Side-chain changes in a minibinder for a Pseudomonas DUF1652 protein

The target is a DUF1652 domain-containing protein from Pseudomonas.

Target sequence: MNMKQIAGLFEDFIPSYECHASPGAQGSITLQFDSRVTSDAHFTIQGITPERLANEQRILEISQTLQDEFALVRAGLHRKPHV

Starting minibinder sequence: QIELESSGNFSATFEIELDEDSGYYSGTAEFELDGIDYTLSITLSRSGFVIVAVIQENSDSNIRVEIEEEDDSYRITVIIDDNVVIFRAELKRR

Predicted structure:
């Protein structure tokens, strides 16, 4: 599966973000997600092995994990500073 | 926290710590460039991924991120339009 096909599936599963996939180090894949809705959030994921993105089912599983992690990161960054 | 000038490269270091509630190692740094506030976050996923987030206020800046692993640290290069900001995120030892 090539980089454009991978990015397209991620955009299908996470439509609120644009996705760009590129080759990384050691045969890994780097994903970049840019928020379409707010234009304020940019996520870069590095170190994904091609095996984890080998088919649509595996990409769906990763996309669900990434959505959860994106939400956690955004929630942490939007907490009120009161400590 | 970190204030940057618009015409140069900058480098800074911050630490990645274990968040006991989530079980993830993470760290954040805040910086300002050309009057715009940015927040940088790095998270070490349990799945083995490194996730870097850049959050900005009300800006359409073109942002690219490059991540390089170096022993117990990560070199994070953030490219905002024509400006390059370099961070080193170091894993805090127990």
């Amino acid at each position: 599966m090539n980089m454009k096909q991978i990015a397209g599936l991620f955009e299908d599963f996470i439509p609120s973000y644009e996705c760009h996939a590129s080759p990384g180090a050691q045969g890994s894949i780097t994903l970049q997600f840019d928020s379409r809705v707010t234009s304020d959030a940019h996520f870069t994921i590095q170190g994904i092995t091609p095996e984890r993105l080998a088919n649509e089912q595996r990409i769906l599983e990763i996309s669900q994990t990434l959505q959860d992690e994106f939400a956690l990161v955004r929630a942490g960054l939007h907490r009120k500073p009161h400590v | 926290q970190i204030e940057l000038e618009s015409s140069g490269n900058f480098s800074a270091t911050f630490e990645i710590e274990l968040d006991e509630d989530s079980g993830y190692y993470s760290g954040t740094a805040e910086f300002e460039l050309d009057g715009i506030d940015y927040t940088l976050s790095i998270t070490l996923s349990r799945s083995g991924f490194v996730i870097v987030a850049v959050i900005q206020e009300n800006s359409d800046s073109n942002i690219r991120v490059e991540i390089e692993e170096e022993d117990d640290s990560y070199r994070i290069t953030v490219i905002i339009d024509d400006n390059v900001v370099i961070f080193r995120a170091e894993l805090k030892r127990r």

Every structure and outcome here is a computer prediction, not a laboratory measurement.

What happens when the binder's isoleucine 55 is changed to valine?

Result: Predicted binding is about the same. Both side chains rest against the target's Ala41 and Leu77, so the extra carbon of isoleucine appears dispensable. The starting design remains the incumbent, the best so far and the basis for the next variant.

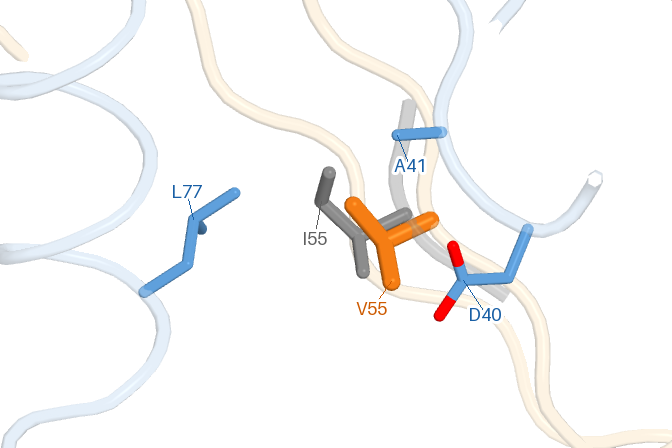
Isoleucine 55 to valine beside the target's Asp40, Ala41 and Leu77, with the old side chain in gray, the new one in orange and target residues in blue. Only one of the repeated predictions is pictured each time, with dashes for its possible hydrogen bonds; the text goes by what most predictions agree on, which may be fewer bonds.

How does the binder respond to glutamate 68 to glutamine?

Result: The model sees no real difference, and the incumbent stands. Glu68 only grazes the target's Gln46, and glutamine makes no lasting contact, so the charge seems unimportant. Elsewhere, the binder's Thr28 meets the target's Leu77 without evident benefit.

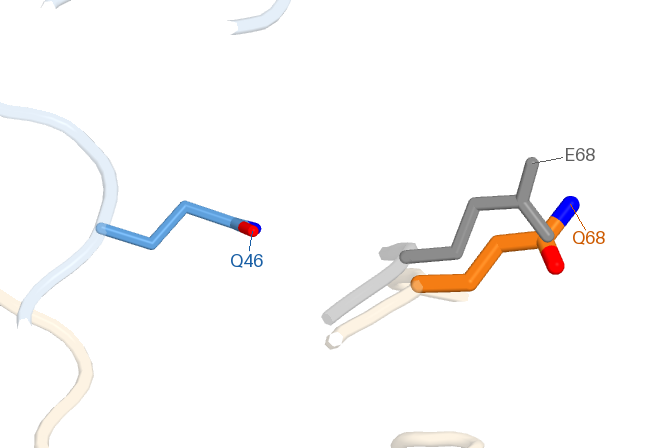
Glutamate 68 to glutamine, with the target's Gln46.

What does valine 54 to histidine do?

Result: It is expected to hurt and is dropped. This binder strand position keeps its backbone hydrogen bonding with the target's His42, and the new ring also leans on that residue. The binder's Thr43 gains contact with Val73, but its Ile63 loses hold of His42 and Gln32, and its Gln56 no longer nestles against Asp40. The ring may be crowding out its neighbors.

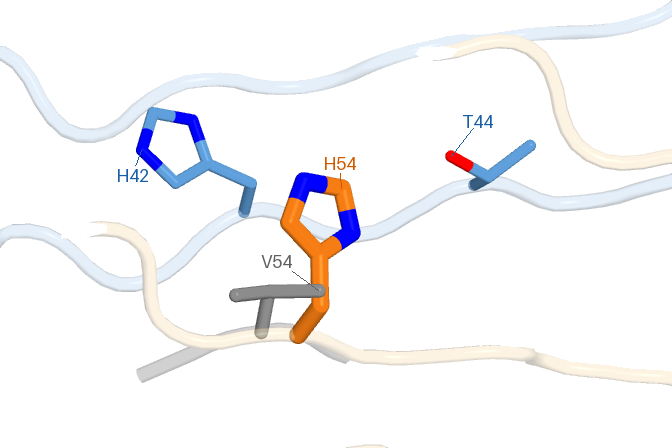
Valine 54 to histidine, with the target's His42 and Thr44.

In a binder loop, what follows from serine 59 to glutamine?

Result: Binding is predicted to hold level, so serine stays. Either residue only brushes the target's Ser39, and the longer polar side chain apparently finds nothing more to grip.

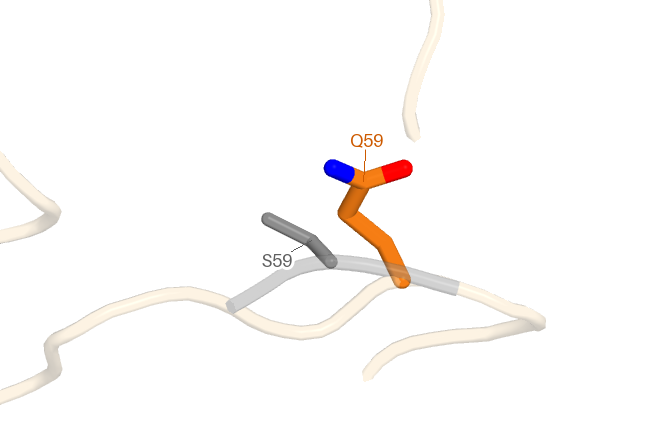
Serine 59 to glutamine, with no target residue near enough to draw.

How does a variant with isoleucine 63 to asparagine compare?

Result: It is predicted to bind more weakly and is set aside. The binder's Ile63 lies against the target's His42 and makes a backbone hydrogen bond to Gln32. Asparagine loses that bond but still touches His42 and hydrogen-bonds to it, while the binder's Asp60 bonds to the target's Ser39. These polar gains may not repay the loss of a nonpolar, branched residue well suited to a strand.

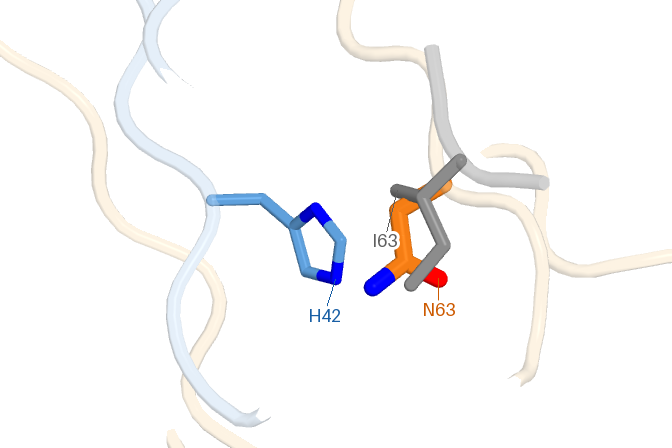
Isoleucine 63 to asparagine, with the target's His42.

What is the effect of valine 52 to methionine?

Result: By the model, this variant is less likely to bind, and valine is retained. Backbone pairing with the target's Thr44 survives, but the binder's Ser47 loses its backbone hydrogen bond to the target's Arg52. Methionine adds no contact, and its flexible chain may support the strand less well than valine does.

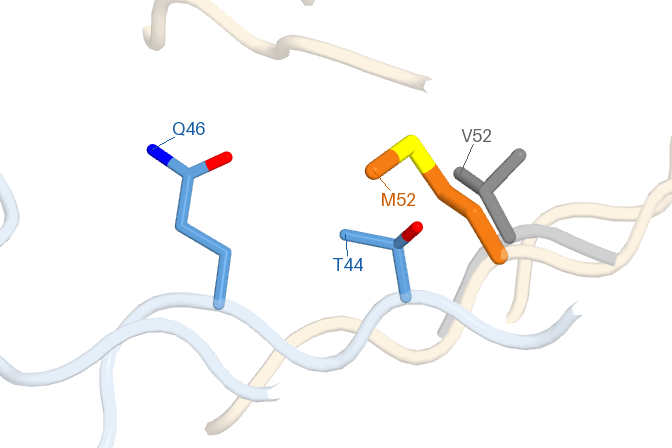
Valine 52 to methionine, with the target's Thr44 and Gln46.

On the same binder strand, what about valine 50 to serine?

Result: Much weaker binding is predicted, and the mutation is discarded. Both residues pair through the backbone with the target's Gln46, so the contacts do not explain the drop. One possibility is that serine, small and polar, is poorer at holding this strand in shape.

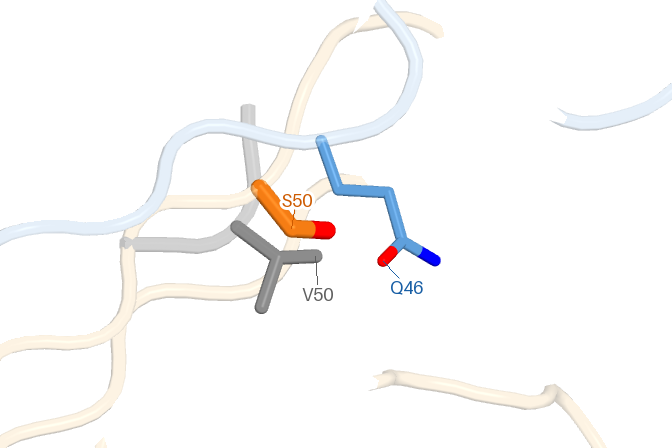
Valine 50 to serine, with the target's Gln46.

What comes of arginine 64 to histidine?

Result: The prediction hardly moves, leaving the incumbent in place. Both binder residues have only glancing contact with the target's Gln32, which suggests that arginine's reach and charge contribute little here.

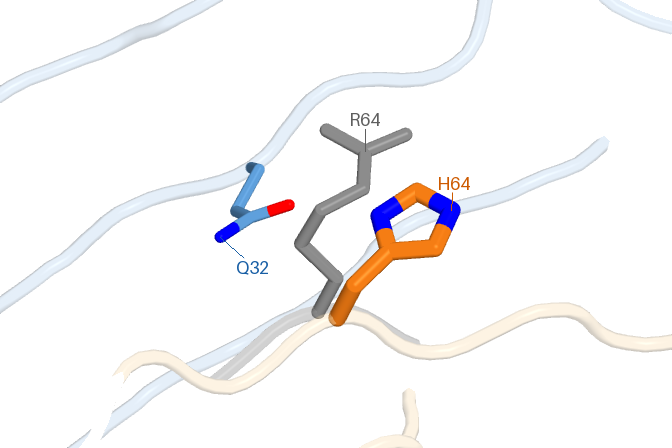
Arginine 64 to histidine, with the target's Gln32.

How does the binder fare with isoleucine 67 to arginine?

Result: This mutation is expected to hurt badly and is not kept. Ile67 sits against the target's Gln46 and forms a backbone hydrogen bond to it. Arginine gives up both, leaving only a faint touch. A long, charged side chain probably cannot settle where compact isoleucine fits.

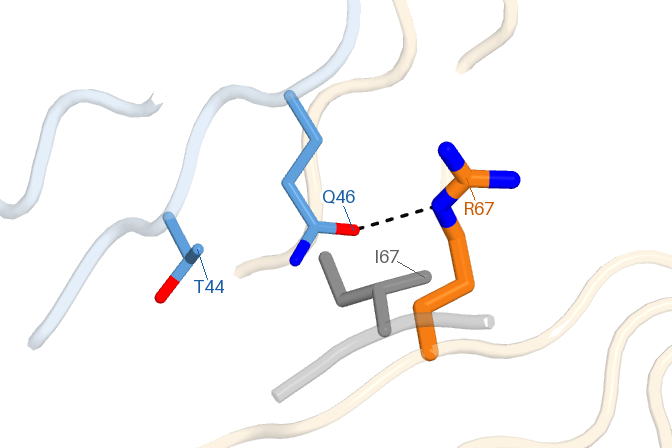
Isoleucine 67 to arginine, with the target's Thr44 and Gln46.

What happens with phenylalanine 49 to methionine?

Result: Predicted binding is essentially unchanged, so phenylalanine stays. The binder's ring contacts the target's Ile45, Ile48, Arg52 and Ile62. Methionine keeps only Ile45 and Ile48, while the binder's Ser47 gains a hydrogen bond to Arg52. A flexible hydrophobic chain seems an adequate substitute in this largely nonpolar patch.

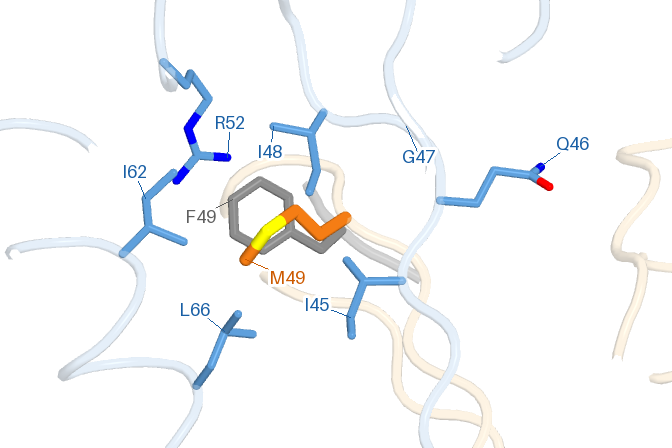
Phenylalanine 49 to methionine, with target residues including Ile45, Ile48, Arg52 and Ile62.

What does the model make of alanine 53 to methionine?

Result: It predicts about equal binding, and the incumbent holds. The binder's alanine touches the target's Phe43, whereas methionine also reaches Val73, Arg74 and Leu77. The binder's Thr28 picks up Leu77 as well. There appears to be room for a larger residue, but the added contacts bring no clear reward.

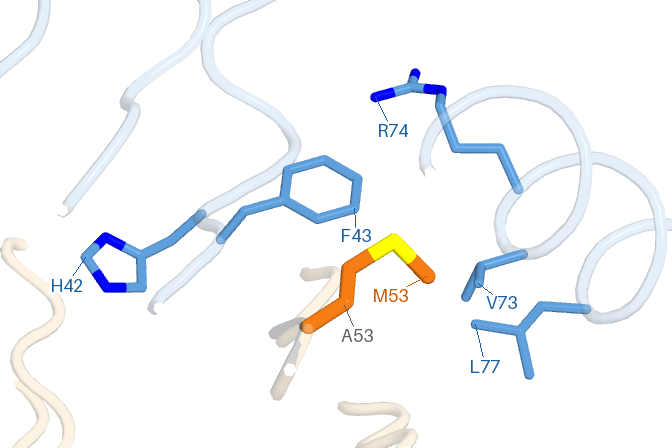
Alanine 53 to methionine, with target residues including Phe43, Val73, Arg74 and Leu77.

Where does phenylalanine 49 to tyrosine leave the design?

Result: The variant is predicted to bind more tightly and becomes the incumbent. The ring keeps the target's Ile45 and Ile48, trades Arg52 and Ile62 for Gly47, Leu66 and Glu69, and hydrogen-bonds to Glu69. The binder's Ser47 now bonds to Arg52 through its side chain instead of its backbone. Tyrosine's advantage plausibly comes from combining hydrophobic bulk with a hydroxyl for the glutamate, which neither phenylalanine nor methionine offers.

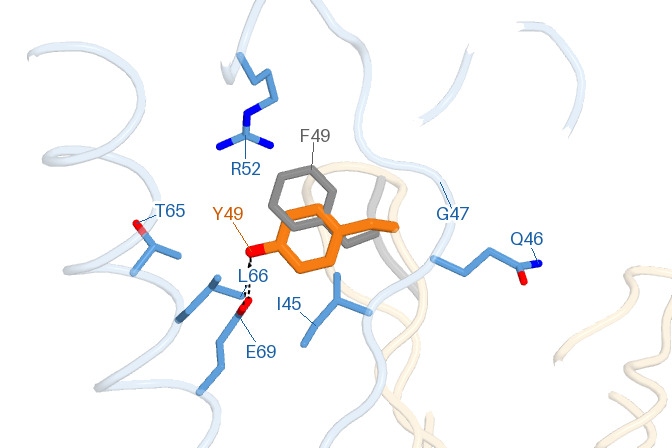
Phenylalanine 49 to tyrosine, with target residues including Ile45, Gly47, Leu66 and Glu69.

With Tyr49 in the binder, what does threonine 43 to leucine do?

Result: It is expected to help, and this variant takes over as the incumbent. Threonine scarcely reaches the target's Val73, but leucine fits against both Val73 and Glu69 on the target's helix. The longer nonpolar side chain likely covers the valine and the carbon stretch of the glutamate more fully.

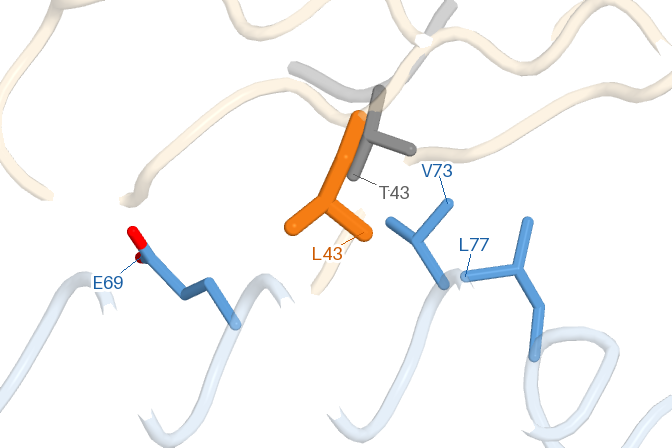
Threonine 43 to leucine, with the target's Glu69, Val73 and Leu77.

How does serine 47 to alanine affect a binder carrying Leu43 and Tyr49?

Result: The model finds little to choose between them, and serine stays. Alanine has no hydroxyl, so the hydrogen bond to the target's Arg52 fades to a marginal contact. This loop bond seems to be worth little, perhaps because water competes for it.

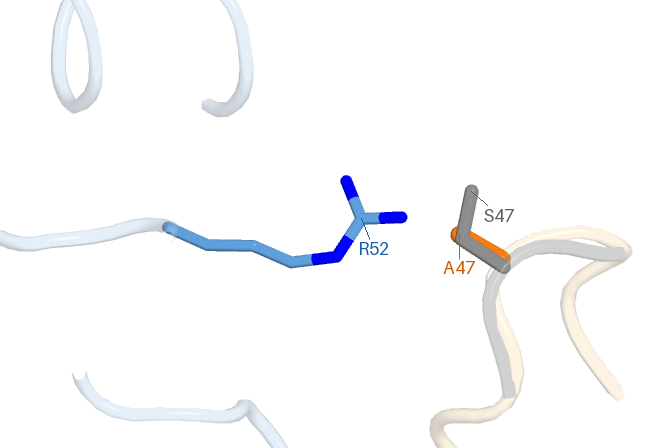
Serine 47 to alanine, with the target's Arg52.

What is the outcome of isoleucine 63 to valine?

Result: Predicted binding matches the incumbent's fairly closely, and isoleucine is retained. Valine preserves the contact with the target's His42 and makes a backbone hydrogen bond to Gln32 that the incumbent now lacks, while the binder's Ser47 loses its bond to Arg52. Taken with the asparagine variant, this suggests that a branched, nonpolar character matters more here than exact size.

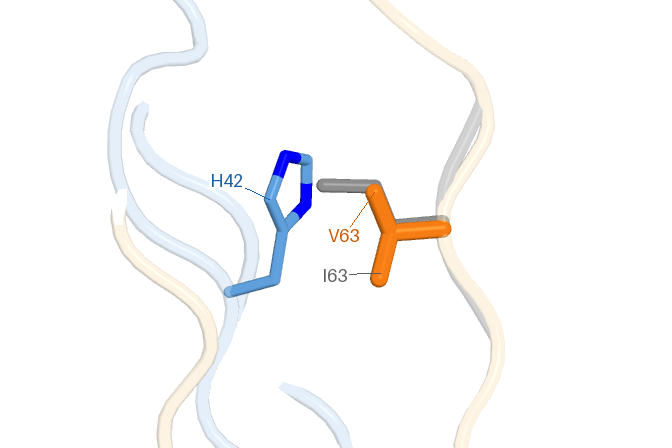
Isoleucine 63 to valine, with the target's His42.

What follows from leucine 43 to histidine?

Result: The variant is predicted to bind more weakly, so leucine stays. Histidine loses the target's Glu69 and only skims Val73. The binder's Tyr24 also loses its hydrogen bond to Glu69 and its contact with Glu69 and Leu72. New contacts from the binder's Val65 to Gln32 and Ile67 to Thr44 do not compensate. Like threonine, polar histidine seems a poorer match for this helix surface than leucine.

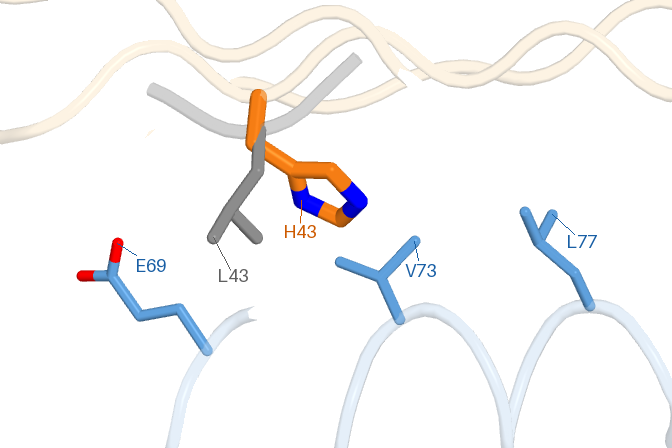
Leucine 43 to histidine, with the target's Glu69, Val73 and Leu77.

The best design overall carries phenylalanine 49 to tyrosine and threonine 43 to leucine. It is predicted to bind far more tightly than the starting design, and its interface is modelled with confidence.

Final minibinder sequence: QIELESSGNFSATFEIELDEDSGYYSGTAEFELDGIDYTLSILLSRSGYVIVAVIQENSDSNIRVEIEEEDDSYRITVIIDDNVVIFRAELKRR

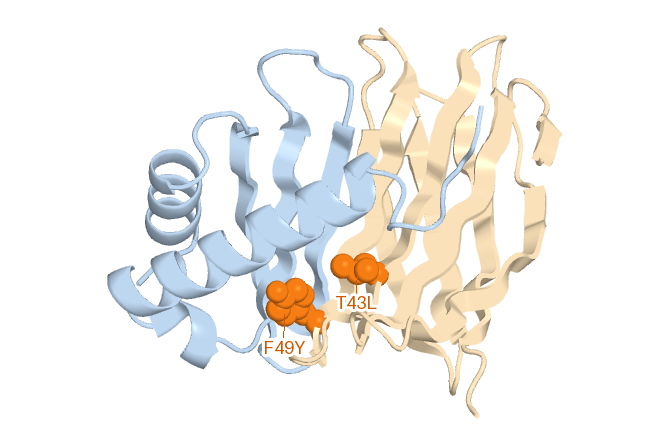
The whole final complex, with the target in pale blue, the binder in pale orange and the side chains that differ from the start as orange spheres.

What does this target want from a binder? The predictions favor a strand that pairs along its own, with the binder's Val50, Val52, Val54 and Gln56 bonding through the backbone to the target's Gln46, Thr44, His42 and Asp40. Valine is preferred over the replacements tried at 50, 52 and 54, even though those preserve the pairing. On the neighboring binder strand, branched nonpolar residues at 63, 65 and 67 cover the target's His42, Thr44 and Gln46.

Toward the target's helix, the predictions favor tyrosine at binder position 49, lying among Ile45, Ile48, Ile62 and Leu66 while bonding to Glu69, and leucine at 43, against Glu69 and Val73. The binder's Tyr24 and Ser45 also hydrogen-bond to Glu69, and its Ile51 contacts Phe43, Ile45 and Glu69, though these positions are untested.

Binder positions 47, 53, 55, 59, 64 and 68 tolerate the mutations tried, and extra contacts alone do not ensure tighter predicted binding. The model disfavors histidine at 43 or 54, methionine at 52, asparagine at 63 and, most strongly, serine at 50 or arginine at 67.